# Substitutions in a minibinder against a CoA-binding domain-containing protein

The starting design was a 63-residue minibinder that sat against surface loops of its target, a CoA-binding domain-containing protein from the TACK group.

Target: MSKHGMNTIDIDKNSDDVIKRIYDFKNIAVVGMSPNEGKPSNYVPKYLIEKGYNVIPVNPIYGEILGKKSYPKVSDIPHQVDILDIFRKSEDVLPVVQDAILKNGIKVIWMQLGIYNMEAKEIAEEKGLSVIYNRCILKEHQRLF

Starting binder: QSDTPKEYAKELKERYGSLFSSATEKILKEYAINELGVDPDASEKEIVAALREDIEENVASNQ

Backbone model:
């Protein structure tokens, strides 16, 4: 597969139809969610809550964000999780995904804008999960709906 | 004034209650390294300074 110059950032190759169907899943764990209203890790999950998604914050230092109980790790969540929406630096994504795949039922790993980890993608795909990367889950929702 | 993550964990729970119910010493140190990019070999004062800057910014707007 050829590269198109040094300043080109790859995105995943999922079709719009595939991405659209991902939004049929309702349970979204947001890793790195923040209580700071000025950050994407707050206003993106706030948008999802407003659209009727079940958002589960994952941030080890906060007990609650946007009125929802926050968990230290994805594997600590005692509820169904369909989508992992990741706001962590690319080099920190791998341990998040390694922990997450310990929990059955996850279908989608979503790495937000500017976030890509090849090892995490490979592990997730080996487990049969769909991988979205370098895209904003809010912006794709607005674009497709 | 807290100079260690252990002291700062207590301060956060005293000041903000259940918002920081999960913020133990160990969790705060790990958060500073993994989320804030603090050097794993940083002093406890440096760890607390980074935590205070991030956390107080995050909570101050909702006073």
């Amino acid at each position: 597969m050829s590269k198109h110059g040094m300043n080109t950032i790859d995105i995943d190759k999922n079709s719009d139809d595939v991405i659209k169907r991902i939004y049929d899943f309702k349970n979204i764990a947001v890793v790195g969610m923040s209580p700071n209203e000025g950050k994407p890790s707050n206003y993106v999950p706030k948008y999802l809550i407003e659209k009727g998604y079940n958002v589960i914050p994952v941030n080890p230092i906060y007990g609650e964000i946007l009125g929802k109980k926050s968990y230290p790790k994805v594997s600590d969540i005692p509820h169904q999780v369909d989508i992992l929406d990741i706001f962590r630096k690319s080099e920190d994504v791998l341990p998040v995904v390694q922990d997450a795949i310990l929990k059955n039922g996850i279908k989608v790993i979503w790495m937000q804008l500017g976030i890509y980890n090849m090892e995490a993608k490979e592990i997730a795909e080996e487990k049969g999960l769909s991988v979205i990367y370098n895209r904003c889950i809010l912006k794709e929702h607005q674009r497709l709906f | 004034q807290s100079d260690t993550p252990k002291e700062y964990a207590k301060e956060l729970k005293e000041r903000y209650g259940s918002l920081f119910s999960s913020a133990t010493e160990k969790i705060l140190k790990e958060y500073a390294i993994n989320e804030l990019g603090v050097d794993p070999d940083a002093s406890e004062k440096e760890i607390v300074a980074a935590l205070r800057e991030d956390i107080e910014e995050n909570v101050a707007s909702n006073q």

The interface centred on target I61, which was surrounded by binder F20 and A23 from a loop, I27, L28 and Y31 from helix 2, and I55 from helix 3. Binder L19 and F20 lay against target Y62. Farther out, binder E35 formed a salt bridge with target R88, and binder N58 hydrogen-bonded to target N36 and Y62. However plausible, all structures and binding effects described here were computed, not measured.

1. The first candidate modelled was N58Y, which appeared to leave binding about the same. In helix 3, the tyrosine gave up the asparagine's hydrogen bonds, rested against target P35 and Y62, and bonded to the backbone of target E64. Binder D54 and I55 gained contacts with target Y62, while binder L19 lost its hold. Gains and losses may have cancelled, and the starting design was kept.

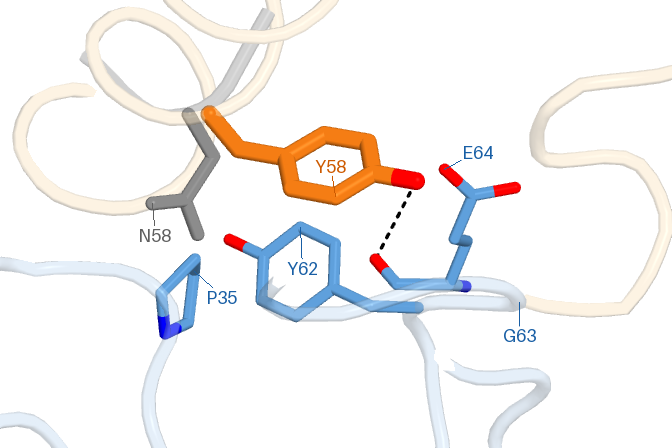
N58Y near target P35, Y62 and E64, with the old binder laid onto the new pose, the old side chain gray, the new one orange and target residues blue. Here and below, any dashes link polar atoms that lie close in one sampled model; only those that persist from model to model count as bonds in the text.

2. With L28K included, the binder was predicted to underperform the starting design. The helix 2 leucine had packed against target I61, and the lysine variant could not be placed reliably on the target. A charged side chain probably suited this hydrophobic cluster poorly.

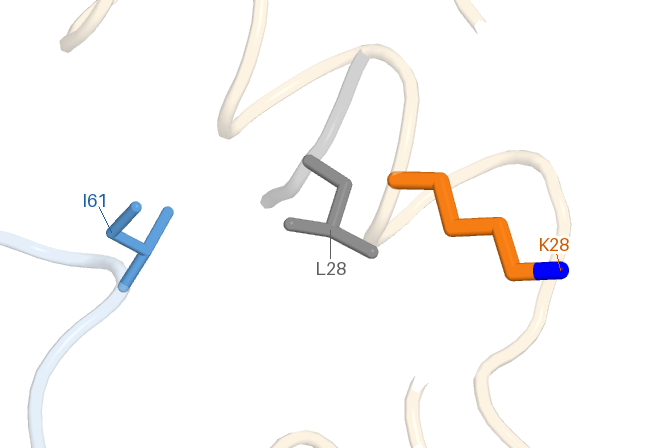
L28K beside target I61, with the variant laid onto the earlier design's pose.

3. Following S22N, the complex was predicted to be far more stable. The loop serine had only grazed target P60 and G63, whereas asparagine hydrogen-bonded to the backbone of target Y62 and S70 and lay against Y62. Its longer reach and its amide, which can both donate and accept hydrogen bonds, likely outweighed the lost contact between binder A23 and target I61. This became the best design so far.

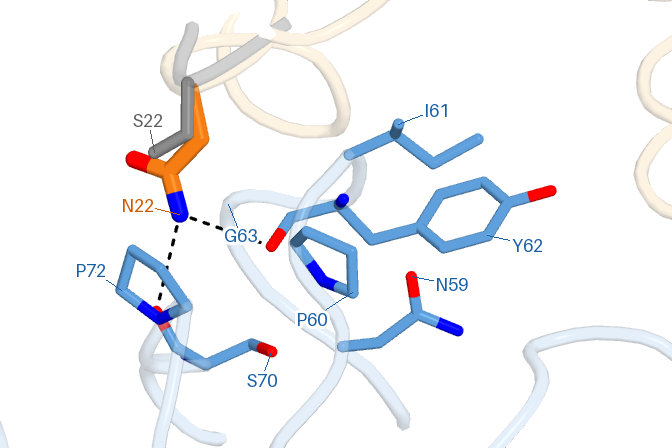
S22N among target P60, Y62, G63 and S70.

4. For the N22Y+Y31H candidate, the prediction was far weaker binding than for the best design so far. It removed both the new backbone-binding asparagine and a helix 2 tyrosine that had covered target P60 and I61. No dependable pose emerged, so the loss could not be traced to either substitution.

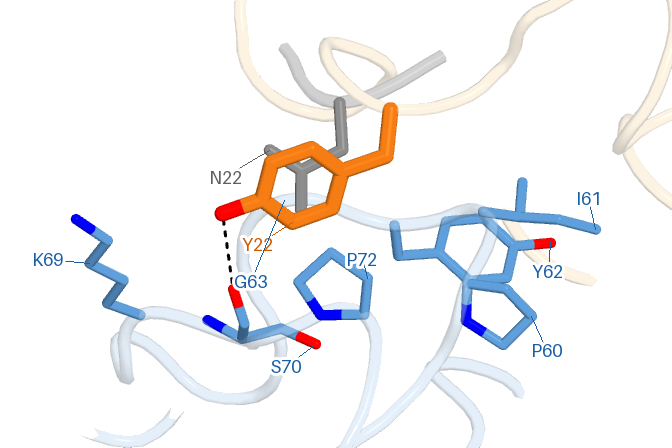
N22Y with target Y62, K69, S70 and P72.

5. Modelled next was N22Q+Y31E, which appeared to impair binding severely. Glutamine kept the amide on a longer arm, while glutamate put a charge where an aromatic ring had met target P60 and I61. Either could have disturbed the fit, but the binder's placement was too uncertain to tell.

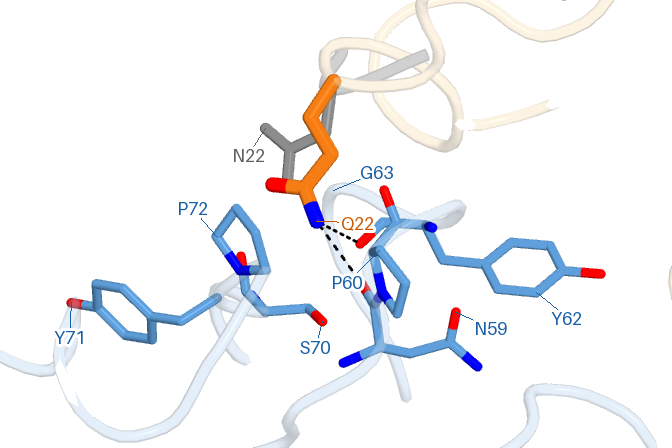
N22Q with target N59, Y62, S70 and Y71.

6. With N22S+S61E in place, the binder was expected to fall far behind the best design so far. Serine at position 22 lost the bonds to the backbone of target Y62 and S70. In helix 3, E61 still touched target N36 but lacked the serine's hydrogen bonds to N36 and the E37 backbone. Candidate 3 suggested that the return to serine at 22 explained much of the drop.

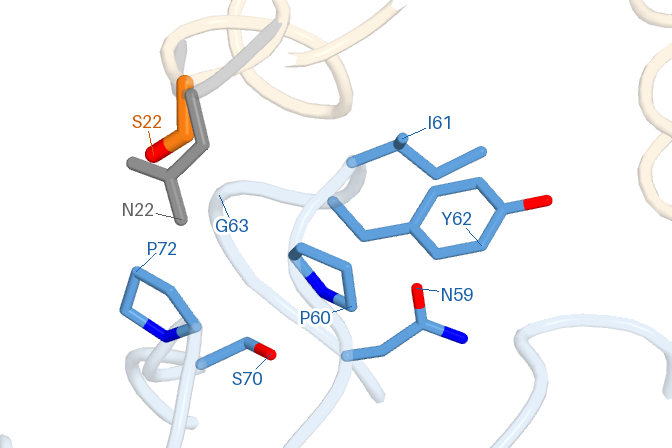
N22S near target P60, Y62, G63 and S70.

7. After N62E, the computed complex was less stable. The asparagine, near the end of helix 3, had only brushed target P35 and E37. Glutamate packed against P35 but brought its negative charge close to E37, and repulsion at this spot may have cost more than the packing returned.

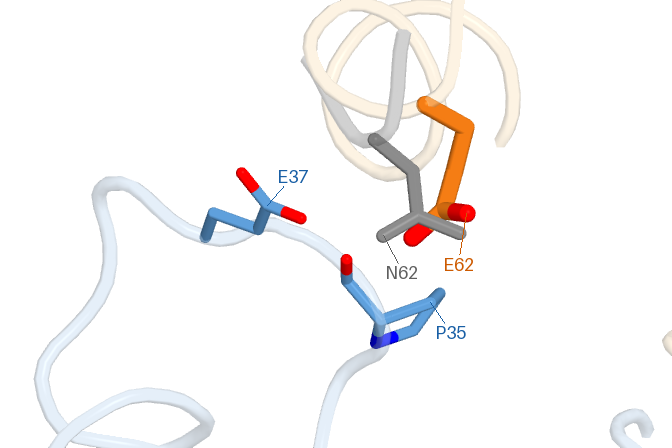
N62E beside target P35 and E37.

8. The L19M candidate was predicted to bind about as well as the best design so far. Methionine preserved this loop position's contact with target Y62 and its main-chain hydrogen bond to target G63, and also reached target P35. The extra contact brought no clear benefit, and leucine stayed.

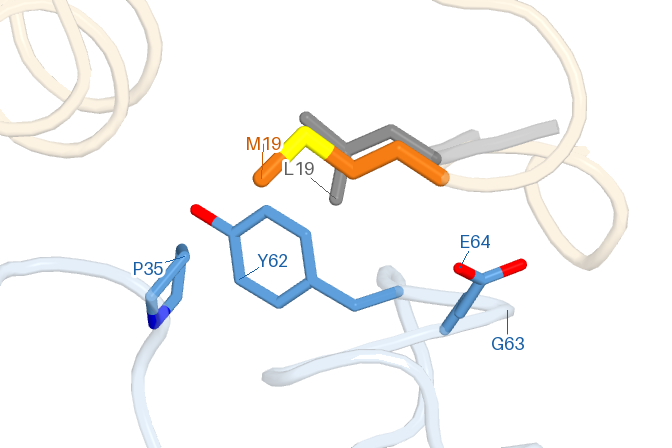
L19M with target P35, Y62, G63 and E64.

9. In the model, E35F+N62L appeared to enhance binding. F35 in helix 2 gave up the salt bridge with target R88 but still lay against that residue and added packing with target P60. L62, like the asparagine before it, only skimmed target P35. The ring's nonpolar contact was a plausible cause, although neither substitution was tried alone. Both were carried forward with N22.

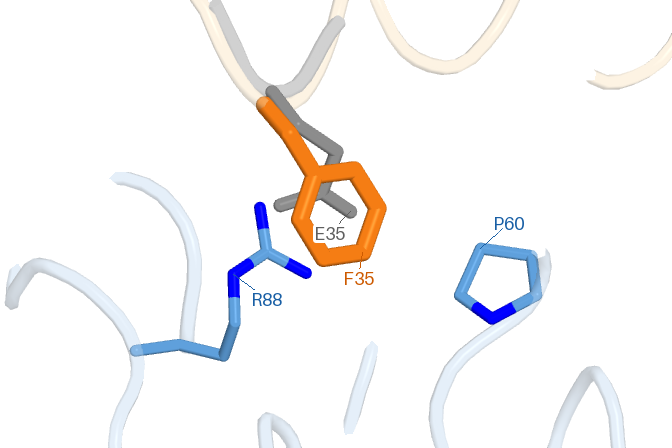
E35F beside target P60 and R88.

10. Carrying S21Y+I55V, the binder was predicted to do far worse than the best design so far. The loop tyrosine found no stable partner on the target. The shorter valine in helix 3 lost the isoleucine's contact with target I61, and binder N22 lost its bond and packing with target Y62. A loosened centre could explain the result, but the two substitutions were not separated.

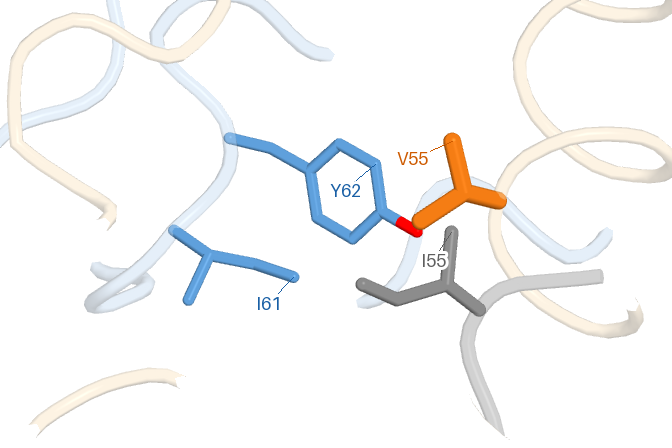
I55V near target I61 and Y62.

11. Following I27S, the predicted stability of the complex rose. The helix 2 isoleucine had rested on target P60 and I61, whereas serine stayed against P60 and hydrogen-bonded to its backbone. Binder N22 also gained a bond to the backbone of target N59 and contacts with target I61 and P72, so the smaller residue may have let the loop settle closer. This became the best design so far.

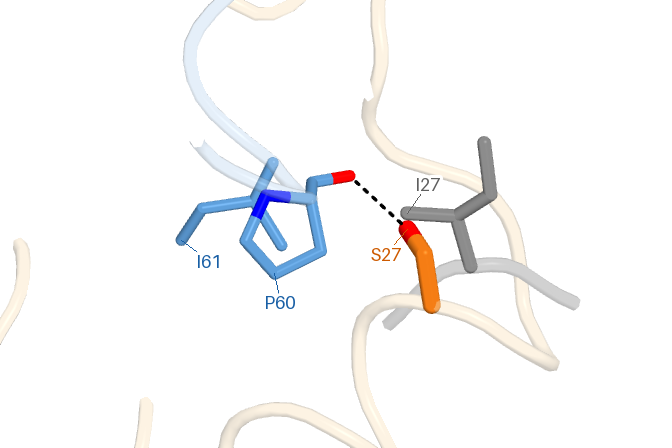
I27S beside target P60 and I61.

12. The N22Q+S61I candidate came out far worse in predicted binding. Q22 kept the bonds to the backbone of target N59, Y62 and S70, but it and binder A23 lost contact with target I61, and binder S27 lost its bond to target P60. The new isoleucine touched target E37 instead of N36. The longer amide may have displaced its neighbours, though a cost from S61I could not be excluded.

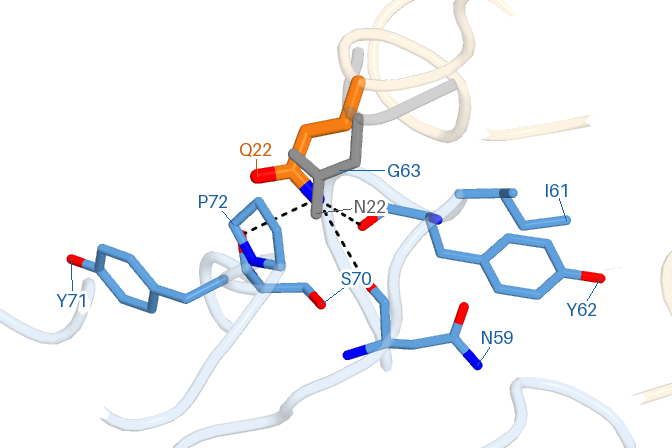
N22Q among target N59, I61, Y62 and S70.

13. When S61D was modelled, binding appeared essentially unaffected. Aspartate gave up the serine's contact with target N36 and sat near the like charge of target E37, while binder L62 lost the packing it had by then made with target P35. These contacts did not explain the tolerance, and serine was retained.

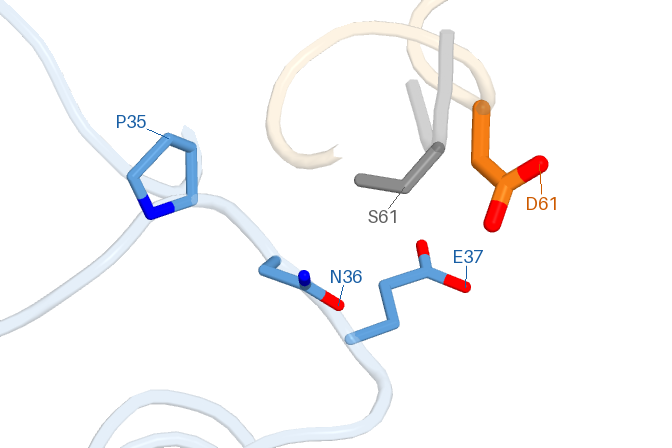
S61D with target P35, N36 and E37.

14. With L62I included, the binder was expected to track the best design so far closely. Both isomers lay against target P35, which suggested that the position of the side-chain branch mattered little at this edge. Leucine was kept.

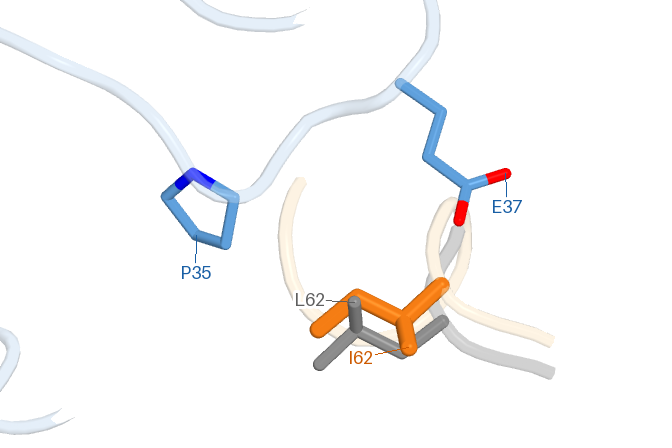
L62I beside target P35 and E37.

15. After S61A, the complex was computed to be about equally stable. Alanine only grazed target E37, and neither it nor binder N58 packed against target N36 any longer. As with S61D, the serine's contact seemed dispensable, but the substitution was not adopted.

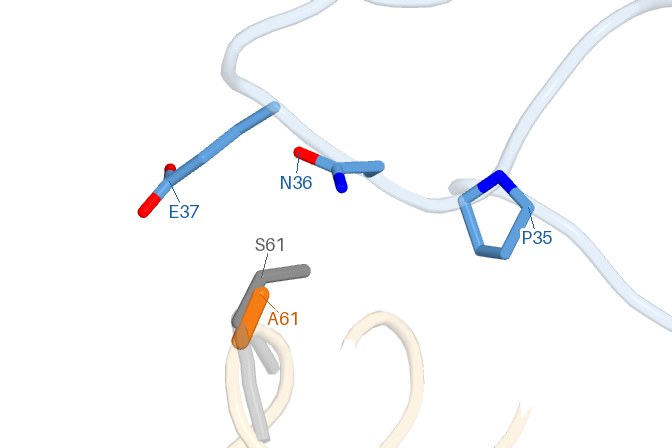
S61A near target P35, N36 and E37.

16. For the L19N candidate, predicted binding was about the same. Asparagine lost the leucine's packing against target Y62 but kept the main-chain bond to target G63, and binder S18 and N58 gained hydrogen bonds to target E64 and K39, respectively. Leucine, methionine and asparagine all made the main-chain bond, perhaps explaining why they were interchangeable. Leucine again stayed.

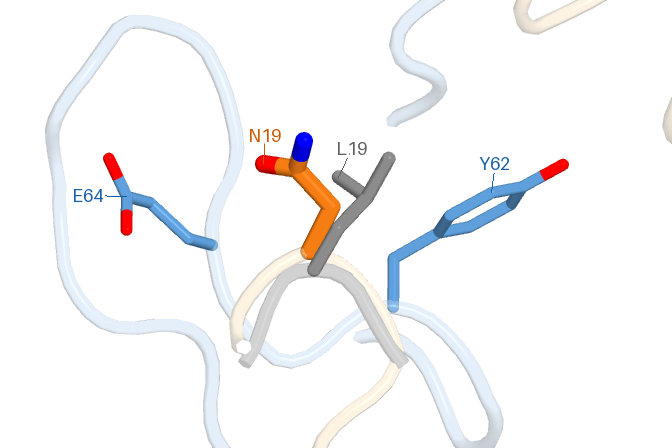
L19N beside target Y62 and E64.

17. Modelled on its own, N22D appeared to weaken binding greatly. Aspartate still touched target I61 and P72 but lost the bonds to the backbone of target N59, Y62 and S70, and binder A23 came away from target I61. Aspartate is nearly the same shape as asparagine, but its charged side chain cannot donate hydrogen bonds to backbone carbonyls, which this site probably required.

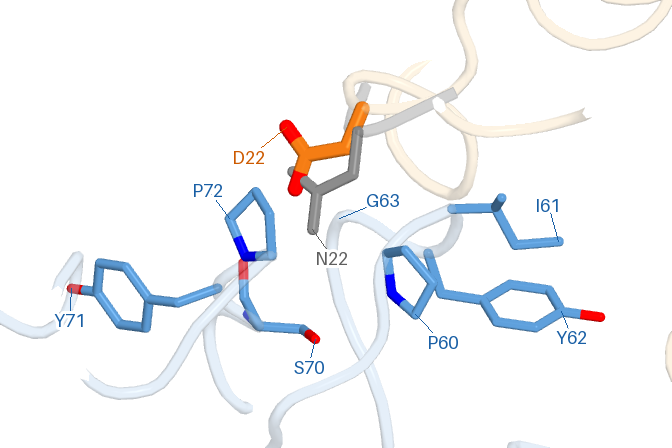
N22D among target I61, Y62, S70 and P72.

18. With D54F present, the binder was predicted to lag far behind the best design so far. The helix 3 aspartate had formed a salt bridge with target K39, whereas phenylalanine made only glancing contact with target Y62. Binder F35 and N58 also lost packing with target G32 and N36, respectively. The likely cost was giving up a charge pair for a ring with little to rest on.

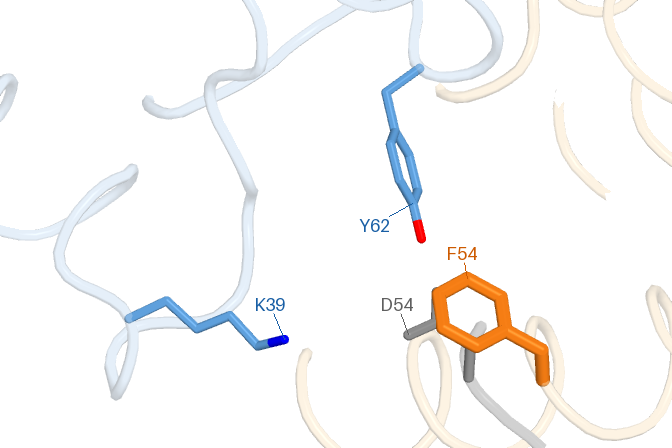
D54F near target K39 and Y62.

The best design overall was candidate 11, S22N+I27S+E35F+N62L relative to the start. It was predicted to bind far better than the starting design, and its interface was modelled with confidence.

Final binder: QSDTPKEYAKELKERYGSLFSNATEKSLKEYAINFLGVDPDASEKEIVAALREDIEENVASLQ

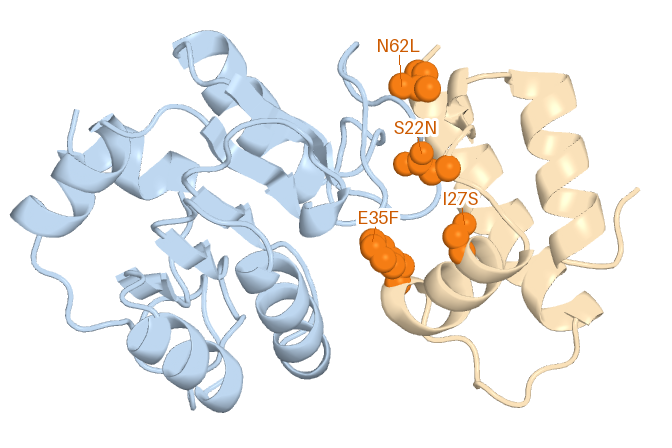
The whole final complex, with the target pale blue, the binder pale orange and the side chains that differ from the start as orange spheres.

Overall, the predictions favoured a binder that covered the side chains of target P60, I61 and Y62 while hydrogen-bonding to the backbone of the same loop. Binder F20, L28, Y31, F35 and I55 supplied the hydrophobic and aromatic cover. The clearest preference was for asparagine at binder position 22, supported by a small hydroxyl side chain at 27 and main-chain bonds from 19 and 23. Aspartate was favoured at 54, opposite target K39.

Binder positions 19 and 61 tolerated the single substitutions tried, and 62 accepted leucine or isoleucine. The predictions argued against lysine at 28, glutamate at 62, an aromatic ring in place of D54, and every replacement tried for N22. Replacing Y31 or shortening I55 also looked best avoided, although that evidence came only from paired substitutions.